# Side-chain swaps in a nanobody against the molybdopterin synthase sulfur carrier subunit

The nanobody covers a patch of the alphaproteobacterial molybdopterin synthase sulfur carrier subunit made of a strand, two helical stretches and their adjoining loops. Acidic and sulfur-containing side chains alternate along the strand, while one helix presents a tryptophan, an isoleucine and an arginine.

Target sequence: MTKLLFFGRTRDAAGCGEMDCEIPAAIESVADLRAWIASRDPALGAVLAARDIRVAADQCICVNEGASIRGASEIAFMPPLSGG

Starting nanobody: EVQLVESGGGVVQPGGSLRLSCAASGFTFSDYWMHWVRQAPGKGPEWVSSIDSEGNMLLYADSVKGRFTISRDNSKNTLYLQMNSLRPEDTALYYCARTGSRSSSYPTDISGYDYSSQGTLVTVSS

Co-folded model of the target and the binder:
């Protein structure tokens, strides 16, 4: 239903570049999503907890942890862009 | 005693479909991530797909994405793999596996699996 996309070191931690998820209705925000992932995949969750991992819902960067992810078709986890 | 028993393999023409089943017993199936692995003749094992304990997180190898669908029915202790649009390169022994109870490995890491079935042969040829 929702596609999670993983880039850089988050891809390495996920073991592939994407995951198909049926996200429970109670999961509303970026923070909720990180916690849910960590409850099911602790190794990936630990990597996603790093504060420099940014989240985009349907190609829109989420500006804080309270941003809604409800209704997104794709949610991307991205480390910082390379400075060079 | 942990047991995983798979079925559903066979011979099919290119473009055809098969559905594999893996019946689990001897453990609490609904607590574990489950996985499909395949091994083509003369090759090492290749991770195919993984599904979390409740069926909410699904992962696929690039080579099968869009053609294979993993699912589970926790009320029947059964794991499934629906294989569509089969190609000759999908020919392999397919087996199901469980993540080790103390493993800290991520779900796609075959070295973290502690029990597996014996395998069912899928042959895709004209």
């Amino acid at each position: 239903m929702t596609k999670l996309l993983f880039f850089g070191r988050t891809r390495d931690a996920a073991g592939c570049g994407e995951m198909d998820c049926e996200i429970p209705a109670a999961i509303e925000s970026v923070a909720d999503l990180r916690a849910w992932i960590a409850s099911r995949d602790p190794a990936l969750g630990a990597v996603l907890a790093a504060r420099d991992i940014r989240v985009a819902a349907d190609q829109c960067i989420c500006v804080n942890e309270g941003a809604s992810i409800r209704g997104a078709s794709e949610i991307a986890f991205m480390p910082p862009l390379s400075g060079g | 005693e942990v047991q995983l028993v798979e079925s559903g393999g066979g011979v099919v023409q290119p473009g055809g479909s098969l559905r594999l089943s893996c019946a689990a017993s001897g453990f609490t199936f609904s607590d574990y991530w489950m996985h499909w692995v395949r091994q083509a003749p003369g090759k090492g094992p290749e991770w195919v797909s993984s599904i979390d304990s409740e069926g909410n997180m699904l992962l696929y190898a690039d080579s099968v994405k869009g053609r294979f669908t993993i699912s589970r029915d926790n009320s029947k202790n059964t794991l499934y793999l629906q294989m569509n649009s089969l190609r000759p390169e999908d020919t392999a022994l397919y087996y199901c596996a469980r993540t080790g109870s103390r493993s800290s490995s991520y779900p796609t890491d075959i070295s973290g699996y502690d029990y597996s079935s014996q395998g069912t042969l899928v042959t895709v040829s004209s």

Numbering is sequential along each chain and follows no antibody scheme. Every structure and binding effect here is computed, and none is measured.

At the start, binder Asn56 and Leu58 form backbone hydrogen bonds with target Glu22 and Asp20. Between them, binder Met57 reaches both strand and helix. Binder Asp52 and Glu54 form salt bridges with target Arg40, and CDR3 touches target Ala13, Gly15 and Asp41. Each candidate makes one swap in the parent, the best design so far.

## L59T

L59T, just past CDR2, comes out behind in the prediction. Threonine touches target Cys16 and Met19 as leucine does, but binder Met57 loses its contact with Met19, while binder Trp33 gains packing against target Arg40. The shorter, more polar side chain probably supports this hydrophobic cluster less well.

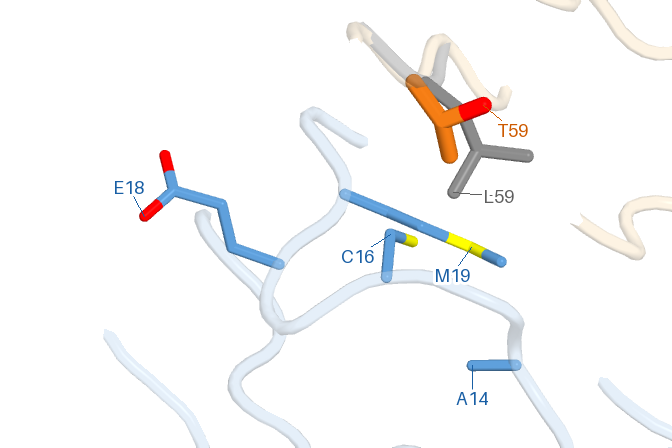
L59T, with the old side chain in gray, the new one in orange, and target Ala14, Cys16, Glu18 and Met19 in blue. These views use one predicted model apiece and draw its polar contacts as dashes; some don't hold up in repeat predictions, and the text doesn't count them.

## N56I

In CDR2, N56I scores far below the parent. Asparagine rests against target Trp36 and bonds backbone to backbone with Glu22, whereas the isoleucine candidate cannot be placed reliably. Branching at the β-carbon may interfere with the local backbone shape.

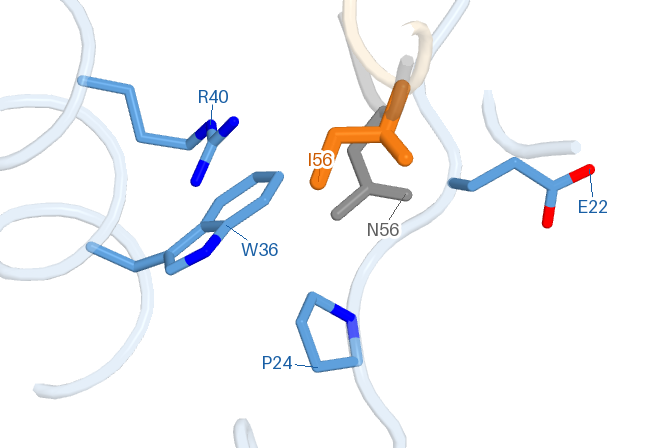
N56I beside target Glu22, Pro24, Trp36 and Arg40.

## N56Y

N56Y comes out about level with the parent. Tyrosine keeps the backbone bond and the Trp36 contact, and adds packing against target Glu22 and Arg40. Binder Ser53 also gains a hydrogen bond to Arg40. Extra contacts need not improve predicted binding, and Asn56 stays.

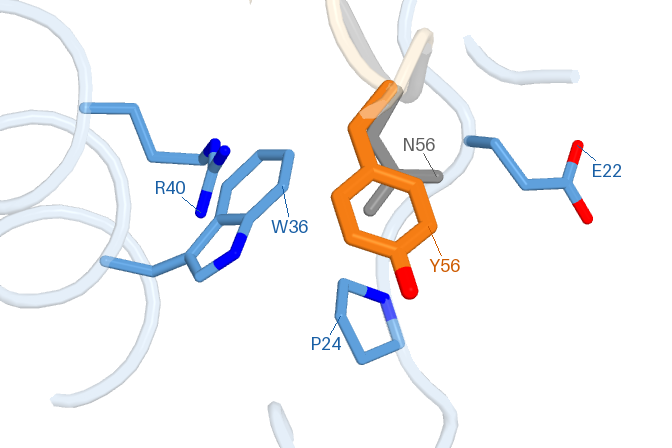
N56Y beside target Glu22, Pro24, Trp36 and Arg40.

## M57Y

The CDR2 swap M57Y falls far behind in the prediction. Methionine nestles among target Met19, Cys21, Trp36, Ile37 and Arg40; with tyrosine, no dependable complex emerges. A rigid ring with a polar tip probably cannot fit a space that suits a flexible, nonpolar chain.

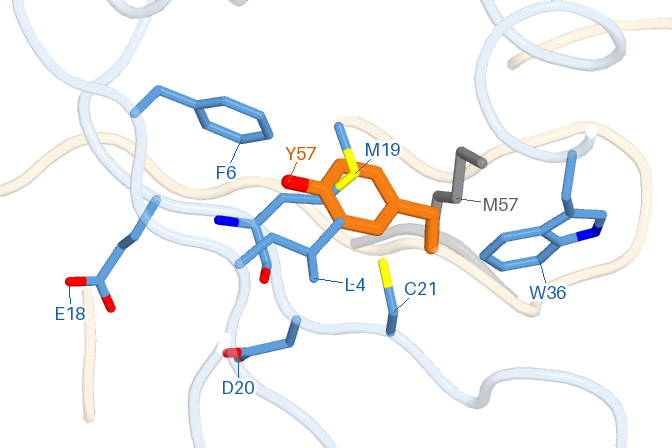
M57Y laid onto the parent's pose, with target Leu4, Phe6, Glu18 through Cys21, and Trp36.

## D52G

With D52G, early in CDR2, the candidate scores far below the parent. Glycine cannot make aspartate's salt bridge to target Arg40, and the binder's placement becomes uncertain. The lost charge pair is a likely cause, though glycine may also loosen the loop.

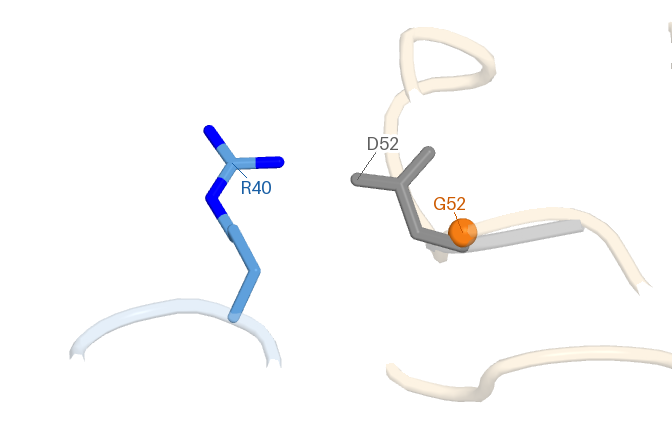
D52G laid onto the parent's pose, with target Arg40.

## M57I

M57I comes out far behind the parent. Where methionine spans the target's strand and helix, isoleucine yields no trustworthy arrangement. Both are hydrophobic, so shape is the likelier problem: isoleucine is shorter and carries its bulk near the backbone.

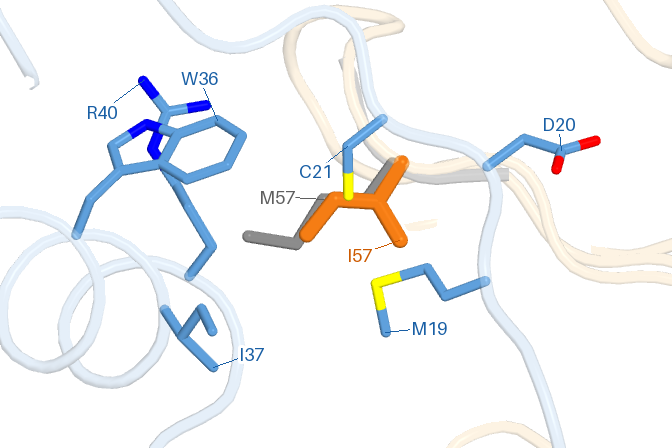
M57I laid onto the parent's pose, with target Met19, Asp20, Cys21, Trp36, Ile37 and Arg40.

## L58F

At the end of CDR2, L58F comes out ahead in the prediction. Phenylalanine retains leucine's packing and backbone bond with target Asp20 and also reaches Met1 and Glu22. The broad ring plausibly covers more of this surface, outweighing the contact lost between binder Tyr106 and target Ala13. This candidate becomes the parent.

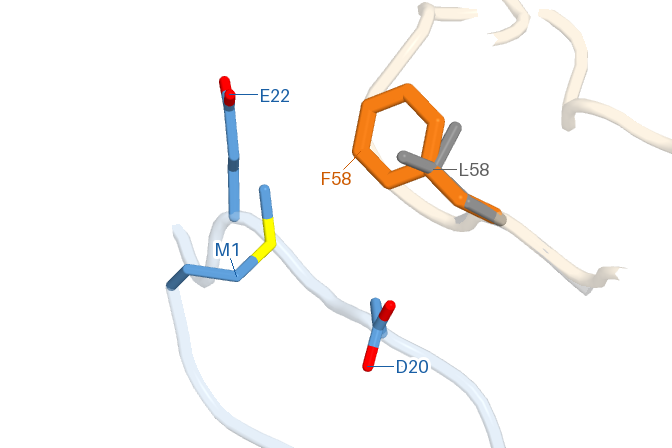
L58F beside target Met1, Asp20 and Glu22.

## F58N

F58N scores far below the new parent. The backbone bond to target Asp20 survives, but the packing against Met1, Asp20 and Glu22 disappears. Binder Tyr106 picks up target Asp12 and Ala13 without rescuing the result. Position 58 appears to need side-chain coverage that a small polar amide cannot supply.

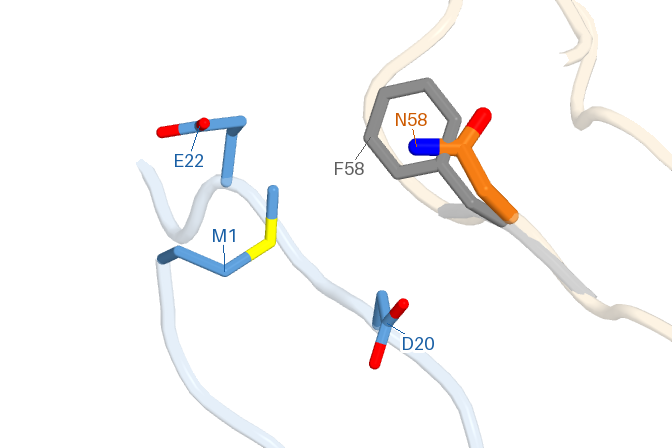
F58N beside target Met1, Asp20 and Glu22.

## T108Q

In CDR3, T108Q lands far behind in the prediction. The parent's threonine lies against target Gly15 and hydrogen-bonds to its backbone. Glutamine does both and adds a bond to the Ala14 backbone, while binder Tyr106 shifts from target Gly15 to Ala13. Ordering a longer side chain may be costly, but the contacts do not explain so large a drop.

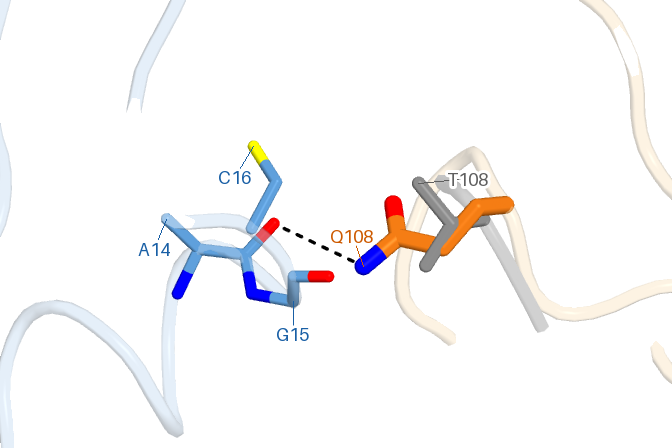
T108Q beside target Ala14, Gly15 and Cys16.

## N56L

N56L scores about the same as the parent and is not kept. Leucine preserves the Trp36 contact and the backbone pairing with target Glu22, giving up an additional bond that asparagine makes to the Glu22 backbone in this parent. Since leucine and tyrosine are both tolerated, β-branching explains isoleucine's result better than hydrophobicity or size does.

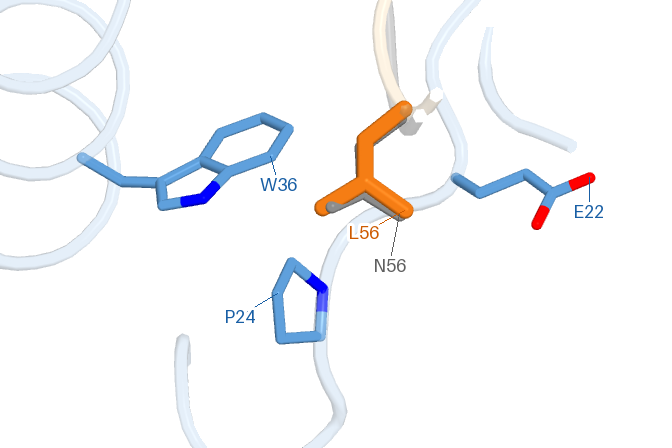
N56L beside target Glu22, Pro24 and Trp36.

## T108Y

T108Y puts the candidate below the parent. Tyrosine still touches target Gly15, but its hydrogen bond goes to the backbone of Asp12 instead. As with glutamine, binder Tyr106 loses contact with Gly15, which suggests that larger residues at 108 disturb how CDR3 sits.

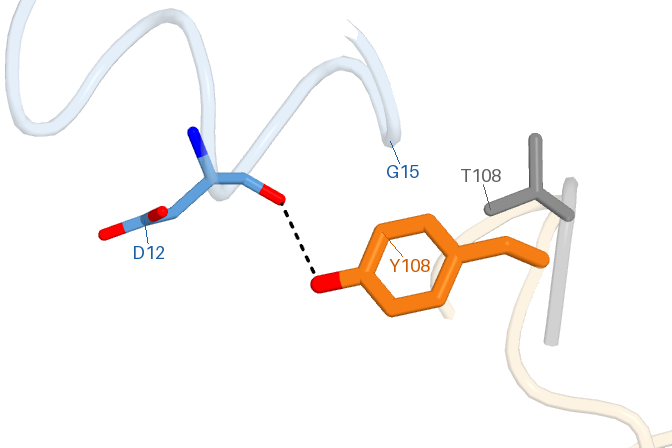
T108Y beside target Asp12 and Gly15.

## G55K

G55K, in the CDR2 turn, comes out behind. Glycine has no lasting target contact, and lysine only grazes target Glu22, which binder Phe58 no longer reaches. Glycine may matter because it allows a tight turn, an advantage that a positive charge near an acidic residue apparently does not replace.

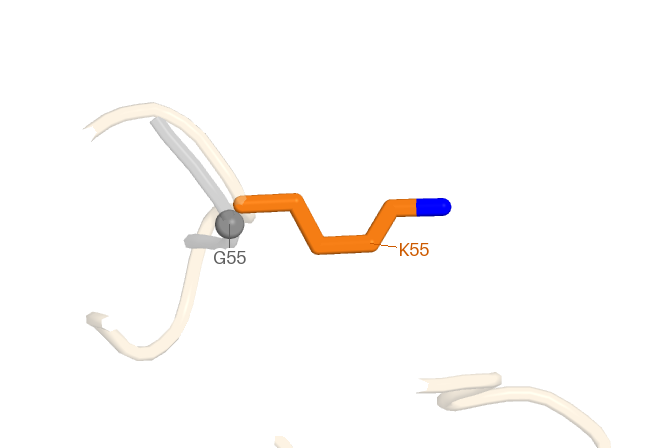
G55K, with no target residue near enough to be drawn.

## M57I with Phe58 present

Made in the Phe58 parent, M57I again scores far below. Methionine here contacts target Met19, Trp36, Ile37 and Arg40, while the isoleucine candidate finds no convincing position on the target. The neighboring ring evidently does not make up for the likely mismatch in shape.

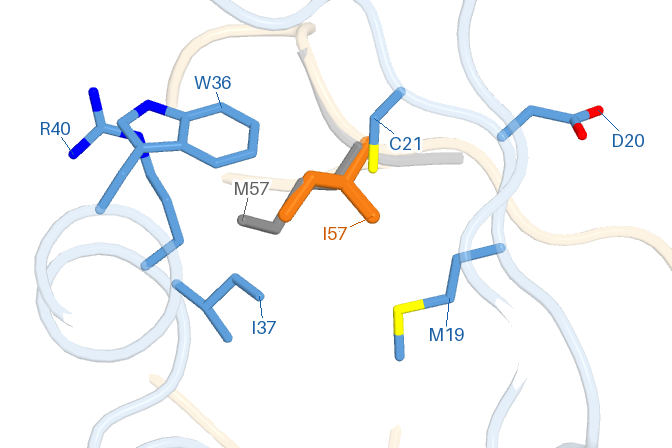
M57I among target Met19, Asp20, Cys21, Trp36, Ile37 and Arg40.

## P107Y

The prediction places P107Y, in CDR3, behind the parent. Proline only brushes target Ala14 and Asp41, and tyrosine makes no persistent contact at all. The swap seems to surrender proline's backbone restraint without finding a surface for the ring.

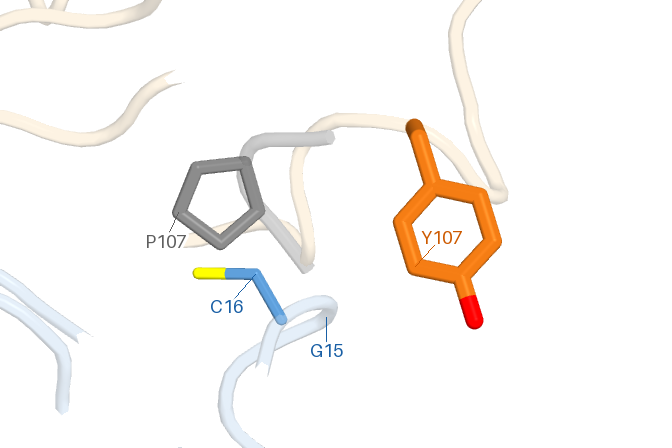
P107Y, with the parent laid onto the new pose, near target Gly15 and Cys16.

## P107I

P107I scores above the parent. Isoleucine settles against target Asp41 in place of proline's glancing contacts, although binder Phe58 loses touch with target Glu22. A compact aliphatic group may fit here better than tyrosine does, but these small changes explain the gain only partly. Ile107 is carried forward with Phe58.

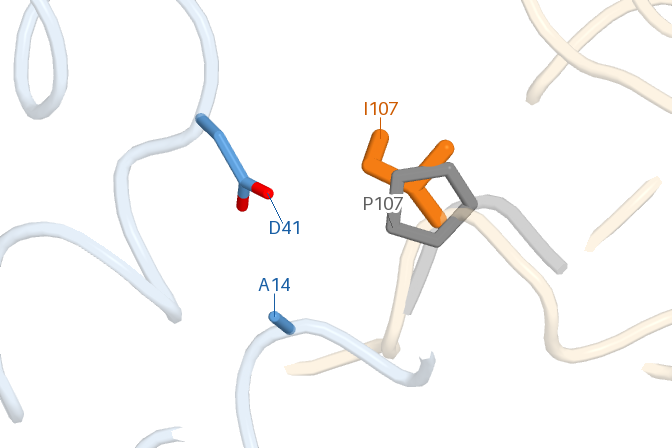
P107I beside target Ala14 and Asp41.

## F58D

F58D drops far behind in the prediction. The parent's phenylalanine covers target Met1 and Asp20 and pairs with the Asp20 backbone; with aspartate, the binding mode is unresolved. Beyond removing the ring, the swap would put a negative charge near target Asp20 and Glu22, where repulsion is likely.

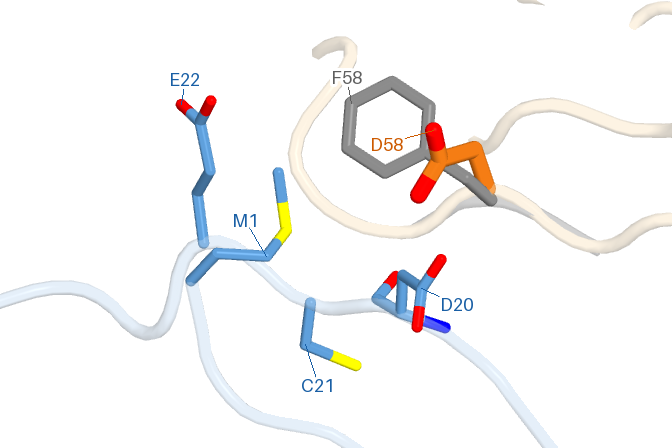
F58D laid onto the parent's pose, with target Met1, Asp20, Cys21 and Glu22.

## Y106P

The CDR3 swap Y106P comes out ahead of the parent. Tyrosine touches target Asp12 and Ala13 in this parent, whereas proline touches only Ala13, and binder Phe58 regains target Glu22. Proline may hold the loop in a suitable shape, since its own contacts do not account for the gain. Pro106 joins the parent.

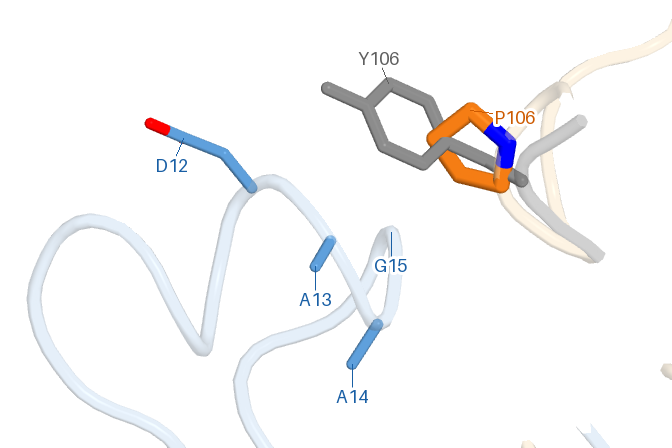
Y106P beside target Asp12, Ala13, Ala14 and Gly15.

## M57L

M57L scores below the parent. Leucine keeps target Trp36 and Arg40 and picks up Cys21, but loses Met19 and Ile37. The salt bridge from binder Asp52 to Arg40 also disappears. Branching farther from the backbone seems less disruptive than in isoleucine, yet leucine probably lacks methionine's reach. Met57 stays.

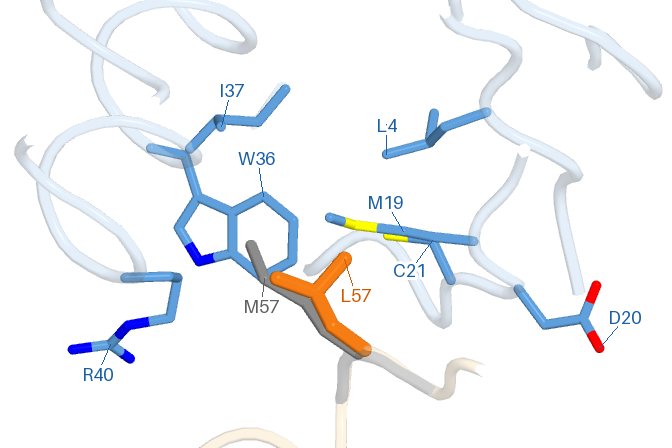
M57L among target Leu4, Met19, Asp20, Cys21, Trp36, Ile37 and Arg40.

## What this target wants from a binder

The best design overall carries L58F, Y106P and P107I. It scores far above the start, and its interface is predicted with confidence.

Final sequence: EVQLVESGGGVVQPGGSLRLSCAASGFTFSDYWMHWVRQAPGKGPEWVSSIDSEGNMFLYADSVKGRFTISRDNSKNTLYLQMNSLRPEDTALYYCARTGSRSSSPITDISGYDYSSQGTLVTVSS

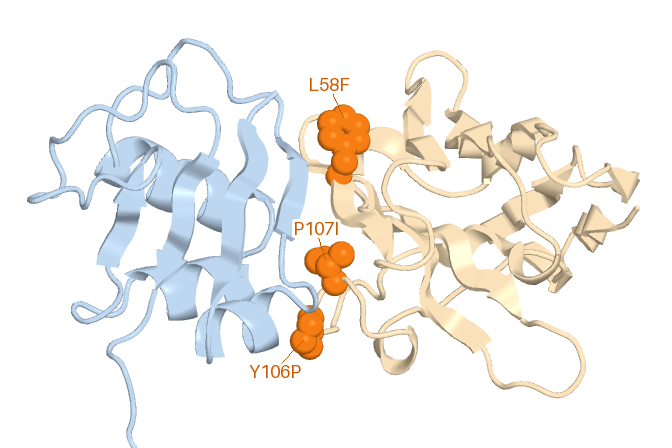
The whole final complex, with the target in pale blue, the binder in pale orange and the side chains that differ from the start as orange spheres.

The predictions favor an interface built around CDR2, with backbone bonds from binder positions 56 and 58 to target Glu22 and Asp20. Position 57 does best with methionine's long, unbranched chain between strand and helix; leucine does worse, and isoleucine and tyrosine far worse. Position 58 favors an aromatic ring, and small polar or acidic residues should be avoided there. Binder Asp52 should keep its charge opposite target Arg40.

Around this core, position 56 accepts asparagine, leucine or tyrosine but not β-branched isoleucine. Glycine is preferred to lysine at 55, and leucine to threonine at 59, beside target Met19.

In CDR3, the predictions favor compact side chains: Pro106 against target Ala13, Thr108 bonded to the backbone of target Gly15, and isoleucine at 107, although it has no steady target contact in the final complex. Glutamine at 108 and tyrosine at any of these three positions are best avoided.